Mutating an antibody against a Deinococcus PadR-like regulator

A phenylalanine flanked by two aspartates sits in a loop of the target, a PadR-like family transcriptional regulator from Deinococcus. This acidic, histidine-bearing loop and the helices near it form the site for an antibody Fv. All structures and binding outcomes here are computed predictions, and none comes from an assay.

Target sequence: MPPRMTPQTIAVLLALAQDFDHDHYGFDLLRQTGLQSGTVYPALIRLETHGLVRHFWEEIDPTQAGRPRRRLYRLTASGIELARQLQGRQTGQGVGALA

Starting antibody: VH: EVQLVQSGPELKKPGASVKVSCKASGYTSTIYIMNWVRQAPGQGLEWMGWIRVHNGKPTYADDFKGRFVFSLDTSVSTAYLQISSLKAEDTAVYYCERYFRSSNWGQGTLVTVSS VL: DIQVTQSPSSLSASVGDRVTITCITSTDTVSFVNWYQQKPGKVPKLLISGLNKLQPGVPSRFSGSGSGTDFTLTISSLQPEDVATYYCLQRSPTLYTFGQGTKVEIK

The two are predicted to dock like this:
């Protein structure tokens, strides 16, 4: 049973799905979606709680890099499948479907 | 603008090794993957595998496990493909391809393996 | 092992014709399909990613569709500059696979 999805949560999911084979910083998802951090990070938590996203830490040495490690995010297999389903529906609605 | 510049053509004998370089420029993030793609003369494209730039972890297609090694030197923004124990059937153009939302291809490196 | 079969392997059509190229995967596991164009003597170029996302600068006559194991690239009105070999790429979390290619020519 798929989780309840707001338009903003769907936007985050689809942004991850466009590049499902990459690891994503949360701040890149802000730029990619145009959403604020107060929206993107709760959406990531919701997606992770439902097993659709996984996070992990960068493999850097913070002392050598001169900064703390950042979280990275990637879709799970279930997340990719849901994104495929939603991408088909969203594209099928056509431009301006919200009007 | 993202650019990928590969090393020049190589002529090798069977049993030798070759190292193809792919230097990336115009890119400020390390979250992309670098694909390696082979195209033998007159043949189609063949995906060899990728390397994740931010952690240097490679993934190889089954047919490319063994003699093919992907690596990075992040200090000079360069990815490498090393092929050991070269065989005649390794004769091909080898492409690097950066994929992150869009696709950028290196110009290709012809490796010729002949006696 | 995921196999990807394109059909036809080659085709010849007239300027203005609608052209379709089919890409069939061996499993219905989750994957996205990219479409690439390679003109003679040139490096490949990404046309469509993710299923149906047209890349910037690619003419709107190109479109992608499909679901499950069946995916299609359509050229709505073939133009002389579309002479090329077209490849689908199946993308999955663990591996990529190219189709064998479809050579498109003008009659």

Numbering is sequential along each chain and follows no antibody scheme. Residues without a heavy-chain or light-chain label belong to the target. Each trial mutates the working design, meaning the best one so far.

The first trial changes light-chain phenylalanine 32 to arginine and light-chain tyrosine 96 to leucine. The phenylalanine, in CDR-L1, rests against target Ala17 and Phe20, while the tyrosine, in CDR-L3, lies against Asp21 and hydrogen-bonds to it. The variant is predicted to engage the target far less strongly than the starting design, and is dropped. It has no reliable modelled placement. Losing aromatic packing and a hydrogen bond could explain this, but neither mutation can be blamed alone.

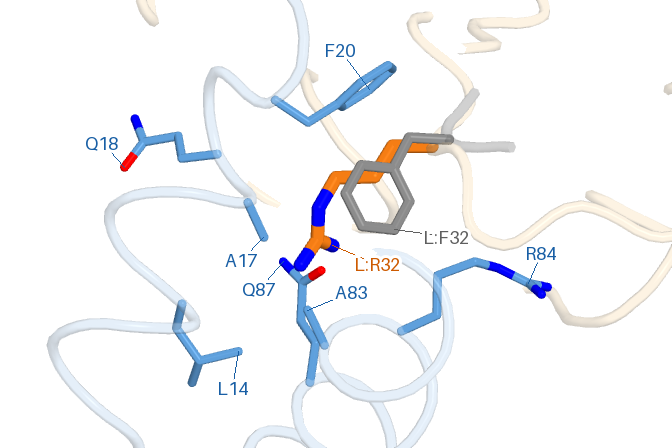
Light-chain phenylalanine 32 to arginine, laid onto the earlier pose near target Ala17, Phe20 and Arg84, with the old side chain gray, the new one orange and target residues blue. Only one of the repeated predictions is pictured each time, with dashes for its possible hydrogen bonds; only those that persist from model to model count as bonds in the text.

The second trial changes light-chain glycine 50 to threonine in CDR-L2, where the glycine makes no consistent contact. Against the working design, this is predicted to give a better binder, and it is carried forward. The threonine sits against Gln18 and hydrogen-bonds to it through its own backbone. Light-chain Leu51 also reaches Gln87, while light-chain Phe32 leaves Ala17. A small side chain probably fills unused space at the end of the target helix.

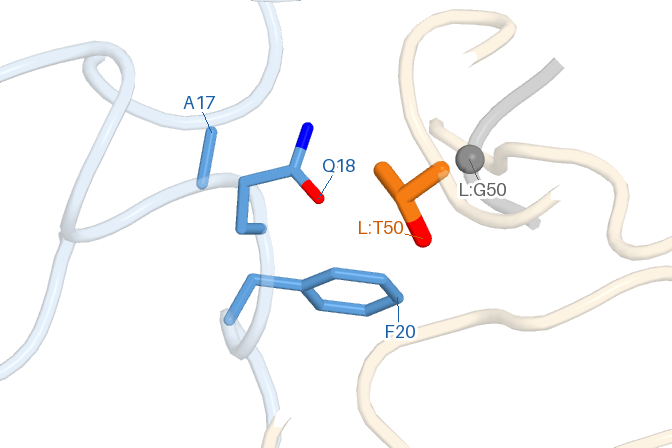
Light-chain glycine 50 to threonine, with target Ala17, Gln18 and Phe20.

Next comes heavy-chain arginine 101 to asparagine in CDR-H3. The arginine's backbone hydrogen-bonds to Asp19, and its side chain to Gln32 and the backbone of Asp28. The variant is computed to be about as good a binder as the working design, which stays. Only the backbone bond to Asp19 survives, suggesting that the long, flexible arginine gains little overall from its extra reach.

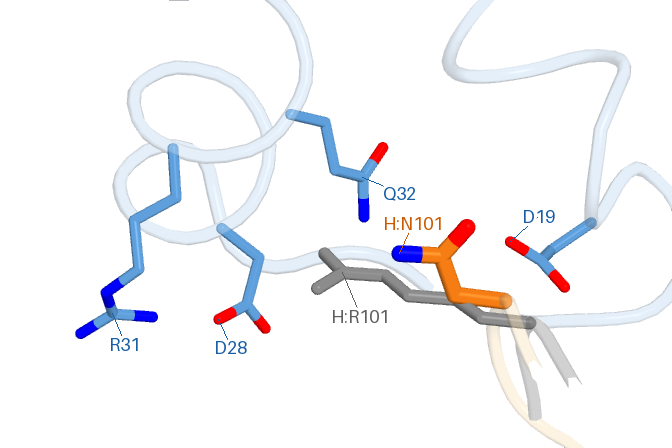
Heavy-chain arginine 101 to asparagine, with target Asp19, Asp28 and Gln32.

The fourth trial pairs heavy-chain arginine 101 to serine with light-chain threonine 50 to isoleucine. The arginine contacts Asp19, Asp28 and Gln32, and the threonine Gln18. The variant is expected to engage the target about as strongly as the working design, and is not kept. The serine retains the backbone bond and offers its hydroxyl to Asp19 and Gln32. The isoleucine holds Gln18 and adds Phe20. Both substitutions may be tolerated, or their effects may cancel.

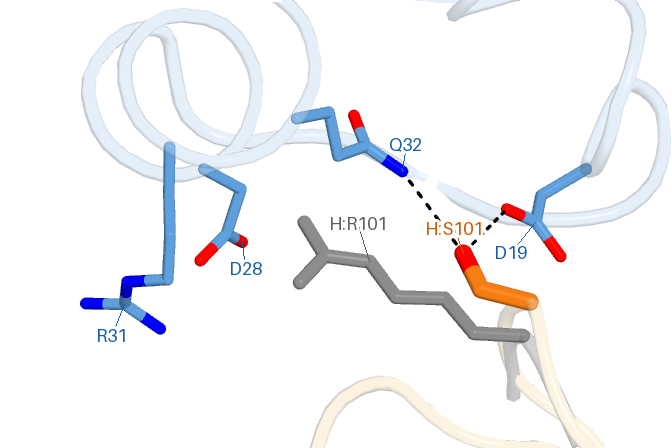
Heavy-chain arginine 101 to serine, with target Asp19, Asp28 and Gln32.

The fifth trial changes light-chain arginine 91 to serine. This CDR-L3 arginine lies along Phe20 and forms a salt bridge with Asp21. The mutation is predicted to leave a far poorer binder than the working design, and is discarded. No dependable bound arrangement emerges. Arginine seems suited to this spot because its long stem can cover the ring while its charged tip meets the adjacent acid, and serine can do neither.

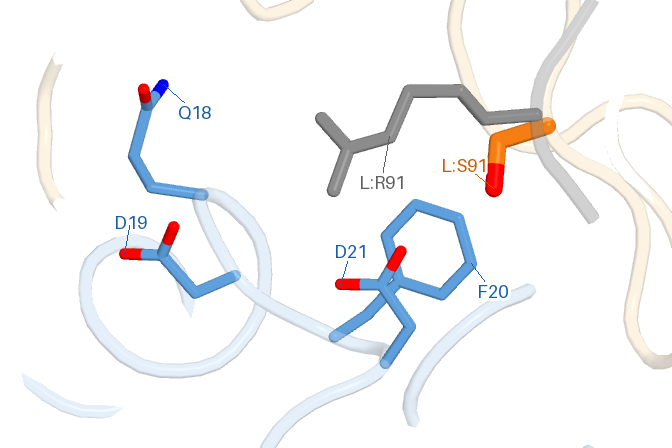
Light-chain arginine 91 to serine, laid onto the earlier pose near target Asp19, Phe20 and Asp21.

In CDR-H1, the sixth trial changes heavy-chain threonine 30 to isoleucine. The threonine only grazes Tyr25. The variant is modelled as roughly as good a binder as the working design, so threonine stays. Isoleucine does settle against Tyr25, but that added hydrophobic contact apparently counts for little.

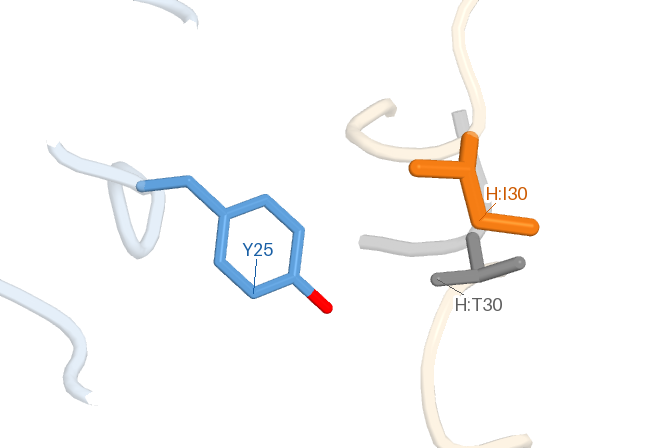
Heavy-chain threonine 30 to isoleucine, with target Tyr25.

The seventh trial combines heavy-chain phenylalanine 100 to tyrosine with heavy-chain arginine 101 to serine. The phenylalanine leans on His22, and the arginine reaches Asp19, Asp28 and Gln32. The variant is predicted to engage the target more strongly than the working design, and replaces it. The tyrosine nestles among Asp19, His22, His24 and Asp28 and hydrogen-bonds to His24, while the serine bonds to Asp19 and Gln32. A hydroxyl-bearing ring plausibly suits these polar surroundings, perhaps helped by a smaller neighbour, though the trial cannot divide the credit.

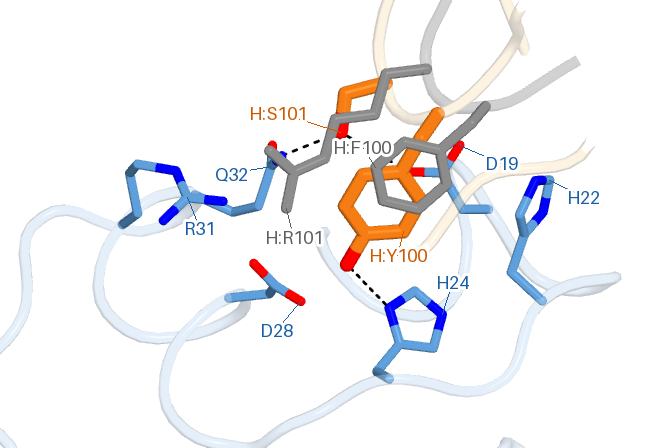
Heavy-chain phenylalanine 100 to tyrosine and arginine 101 to serine, with target Asp19, His22, His24, Asp28 and Gln32.

The eighth trial changes light-chain serine 49 to threonine, at a framework position that hydrogen-bonds to Gln18. Predicted binding is essentially unchanged from the working design, and serine is retained. The threonine merely brushes Gln18, but light-chain Thr50 gains a bond to that residue's backbone, which may compensate.

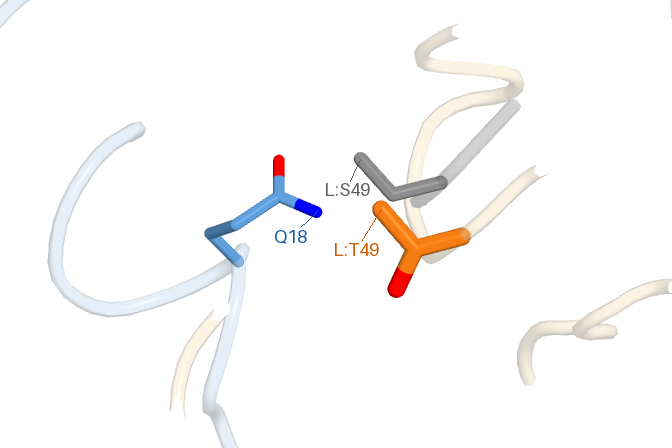
Light-chain serine 49 to threonine, with target Gln18.

The ninth trial changes heavy-chain tyrosine 100 to glutamate. The tyrosine touches Asp19, His22 and Asp28 and bonds to His24. The variant is computed to be a far worse binder than the working design, and is set aside. Glutamate makes only glancing contact with Asp19. The likely cost is both the lost ring and a negative charge placed among aspartates.

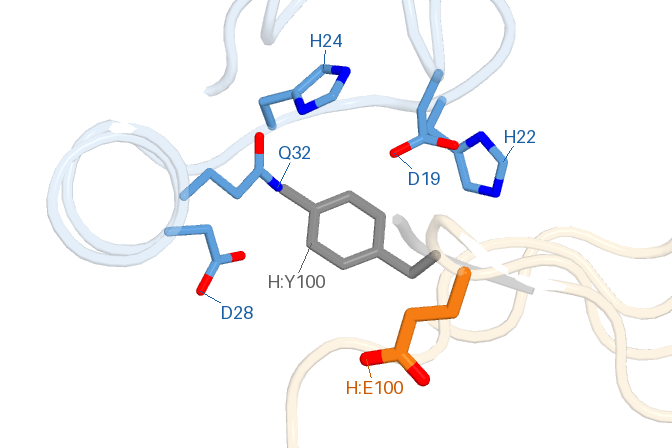
Heavy-chain tyrosine 100 to glutamate, with target Asp19, His22, His24 and Asp28.

The tenth trial changes heavy-chain isoleucine 31 to glycine, light-chain threonine 50 to glycine and light-chain leucine 51 to phenylalanine. The isoleucine touches Tyr25 and Leu72, the threonine Gln18 and Phe20, and the leucine Gln87. The variant is expected to engage the target more strongly than the working design, and all three mutations are carried forward.

The phenylalanine spreads across Ala17, Ala83, Arg84 and Gln87, where small alanines probably leave room for a flat ring between helices. With the isoleucine gone, heavy-chain His54 takes over Tyr25 and Leu72, and heavy-chain Thr30 hydrogen-bonds to Tyr25. Light-chain Gly50 keeps just a backbone bond to Gln18. A joint gain does not show that every mutation helps.

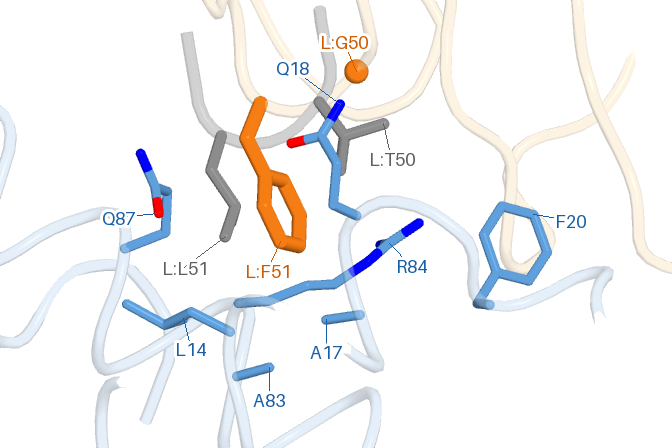
Light-chain leucine 51 to phenylalanine and threonine 50 to glycine, with target Ala17, Gln18, Ala83, Arg84 and Gln87.

The eleventh trial changes heavy-chain tyrosine 27 to tryptophan, heavy-chain tyrosine 32 to asparagine and light-chain phenylalanine 51 to asparagine. The first has no lasting target contact, the second skims His22, and the third covers the patch around Ala17 and Ala83. Together they are predicted to leave a far poorer binder than the working design, and none is kept. Light-chain Asn51 loses the patch, a plausible cause. However, heavy-chain His54 also loses its packing against Asp23 and Tyr25, so a reshaped CDR-H1 may contribute.

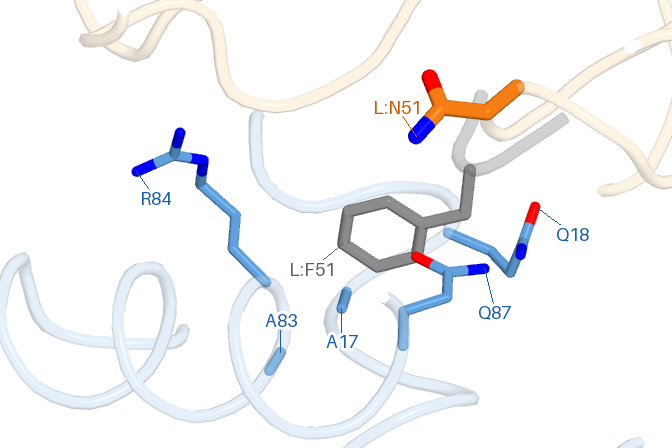
Light-chain phenylalanine 51 to asparagine, with target Ala17, Ala83, Arg84 and Gln87.

The twelfth trial changes light-chain glycine 50 to threonine, now beside light-chain Phe51. The glycine meets Gln18 only through a backbone hydrogen bond. The variant is modelled as a better binder than the working design, and takes its place. Threonine keeps that bond, presses against Gln18 and bonds to its backbone too, probably thanks to having both a methyl and a hydroxyl. Its removal in the tenth trial thus appears to be a cost hidden by the accompanying mutations.

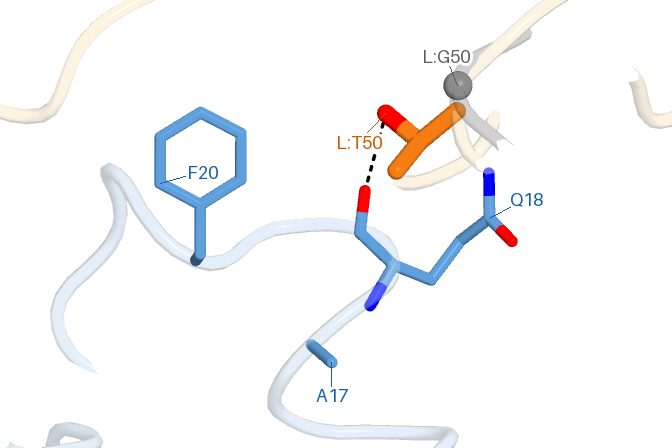
Light-chain glycine 50 to threonine, with target Ala17, Gln18 and Phe20.

The thirteenth trial joins heavy-chain threonine 30 to tyrosine with heavy-chain serine 101 to phenylalanine. The threonine hydrogen-bonds to Tyr25, and the serine to Asp19 and Gln32. The variant is predicted to engage the target far less strongly than the working design, and is dropped. The tyrosine meets Tyr25 and Arg67. The phenylalanine lies against Asp19, His24 and Gln32 without the serine's side-chain bonds, and heavy-chain Tyr100 loses a bond to Gln32. Covering polar groups with a nonpolar ring may be the cost.

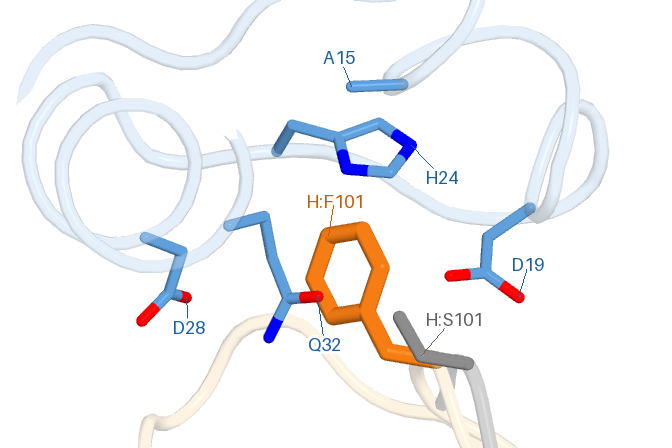
Heavy-chain serine 101 to phenylalanine, with target Asp19, His24 and Gln32.

The fourth-position residue of the stretch beginning at heavy-chain Tyr27 is then mutated alone: heavy-chain threonine 30 to tyrosine, again replacing the bond to Tyr25. Predicted binding is about level with the working design, which stays. The ring contacts Tyr25, Phe27 and Asp28, and new backbone bonds to Asp28 replace one from heavy-chain Ser29. This tolerance points to heavy-chain Phe101 as the main liability in the preceding trial.

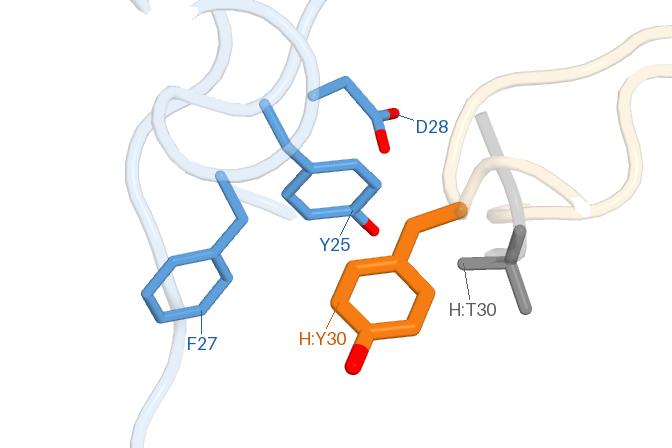
Heavy-chain threonine 30 to tyrosine, with target Tyr25, Phe27 and Asp28.

The fifteenth trial changes heavy-chain glycine 31 to isoleucine. The glycine lightly brushes His22, Asp23, Tyr25 and Asp28. The variant is computed to be a worse binder than the working design, so glycine remains. Isoleucine packs against Asp23, His24, Tyr25 and Asp28, but heavy-chain Thr30 loses its bond to Tyr25 and heavy-chain His54 leaves Leu72. Glycine seems to help by giving its neighbours room.

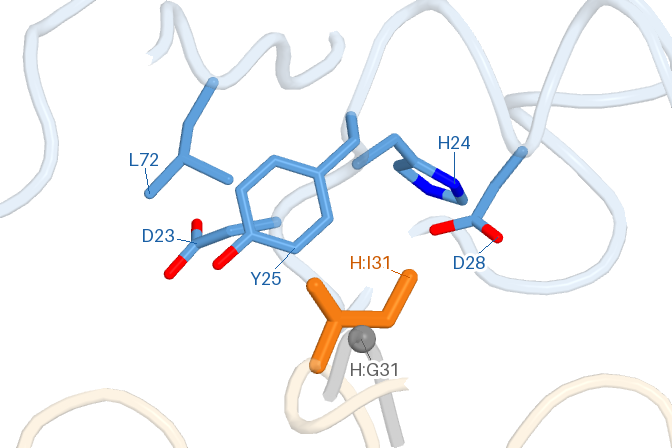
Heavy-chain glycine 31 to isoleucine, with target Asp23, His24, Tyr25, Asp28 and Leu72.

The sixteenth trial changes heavy-chain tyrosine 100 to phenylalanine and light-chain phenylalanine 51 to alanine. The tyrosine lies against the acidic loop and bonds to His24 and Gln32, while the light-chain ring covers Ala17, Ala83 and Gln87. The variant is expected to engage the target far less strongly than the working design, and is not kept. Heavy-chain Phe100 still touches His22 and Asp28 but lacks the hydrogen bonds, and the alanine falls short of the target. Either loss, or both, could be responsible.

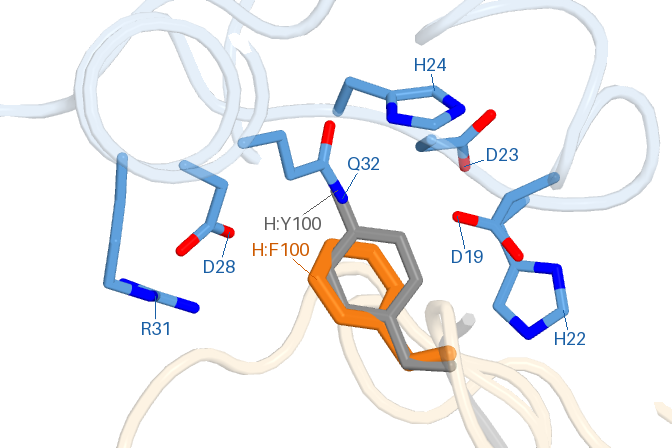
Heavy-chain tyrosine 100 to phenylalanine, with target His22, His24, Asp28 and Gln32.

The seventeenth trial changes heavy-chain histidine 54 to arginine, heavy-chain tyrosine 100 to phenylalanine and light-chain phenylalanine 51 to serine. The histidine, in CDR-H2, bonds to Asp23 and touches Tyr25 and Leu72, and the other two make the contacts just described. The mutations are predicted to leave a far poorer binder than the working design, and are discarded. The antibody shifts, and the arginine forms salt bridges with Asp23 and Glu59 but approaches the like-charged Arg74. Heavy-chain Phe100 keeps only His22, and the serine makes no stable contact. New salt bridges apparently cannot offset these changes.

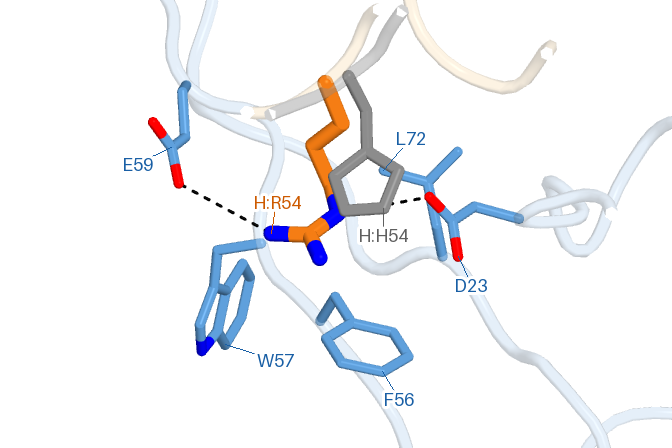
Heavy-chain histidine 54 to arginine, with the old binder laid onto the new pose near target Asp23, Phe56, Glu59 and Leu72.

The best design overall comes from the twelfth trial: VH: EVQLVQSGPELKKPGASVKVSCKASGYTSTGYIMNWVRQAPGQGLEWMGWIRVHNGKPTYADDFKGRFVFSLDTSVSTAYLQISSLKAEDTAVYYCERYYSSSNWGQGTLVTVSS VL: DIQVTQSPSSLSASVGDRVTITCITSTDTVSFVNWYQQKPGKVPKLLISTFNKLQPGVPSRFSGSGSGTDFTLTISSLQPEDVATYYCLQRSPTLYTFGQGTKVEIK

It differs from the start by heavy-chain Gly31, Tyr100 and Ser101 and light-chain Thr50 and Phe51. It is predicted to bind far better, with a confidently modelled interface.

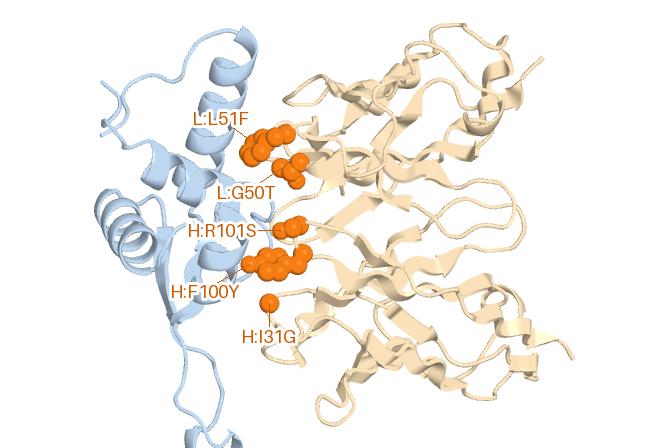
The whole final complex, with the target pale blue, the binder pale orange and side chains that differ from the start as orange spheres.

The predictions favor a binder that meets the acidic loop with rings and hydrogen-bond donors. Light-chain Arg91 spans Phe20 and its flanking aspartates, supported by light-chain Phe32 and Tyr96, which are tested only together. Heavy-chain Tyr100 supplies a ring and hydroxyl near His22 and His24, and a polar residue such as serine suits heavy-chain position 101. Along the helices, the predictions favor light-chain Thr50 against Gln18 and light-chain Phe51 over Ala17 and Ala83, although that ring is never tested alone. Heavy-chain position 31 does better as glycine than isoleucine, while extra bulk at heavy-chain position 30 brings no predicted gain. The changes to avoid are an acid at heavy-chain position 100, a nonpolar ring at heavy-chain position 101, and small side chains at light-chain positions 51 and 91.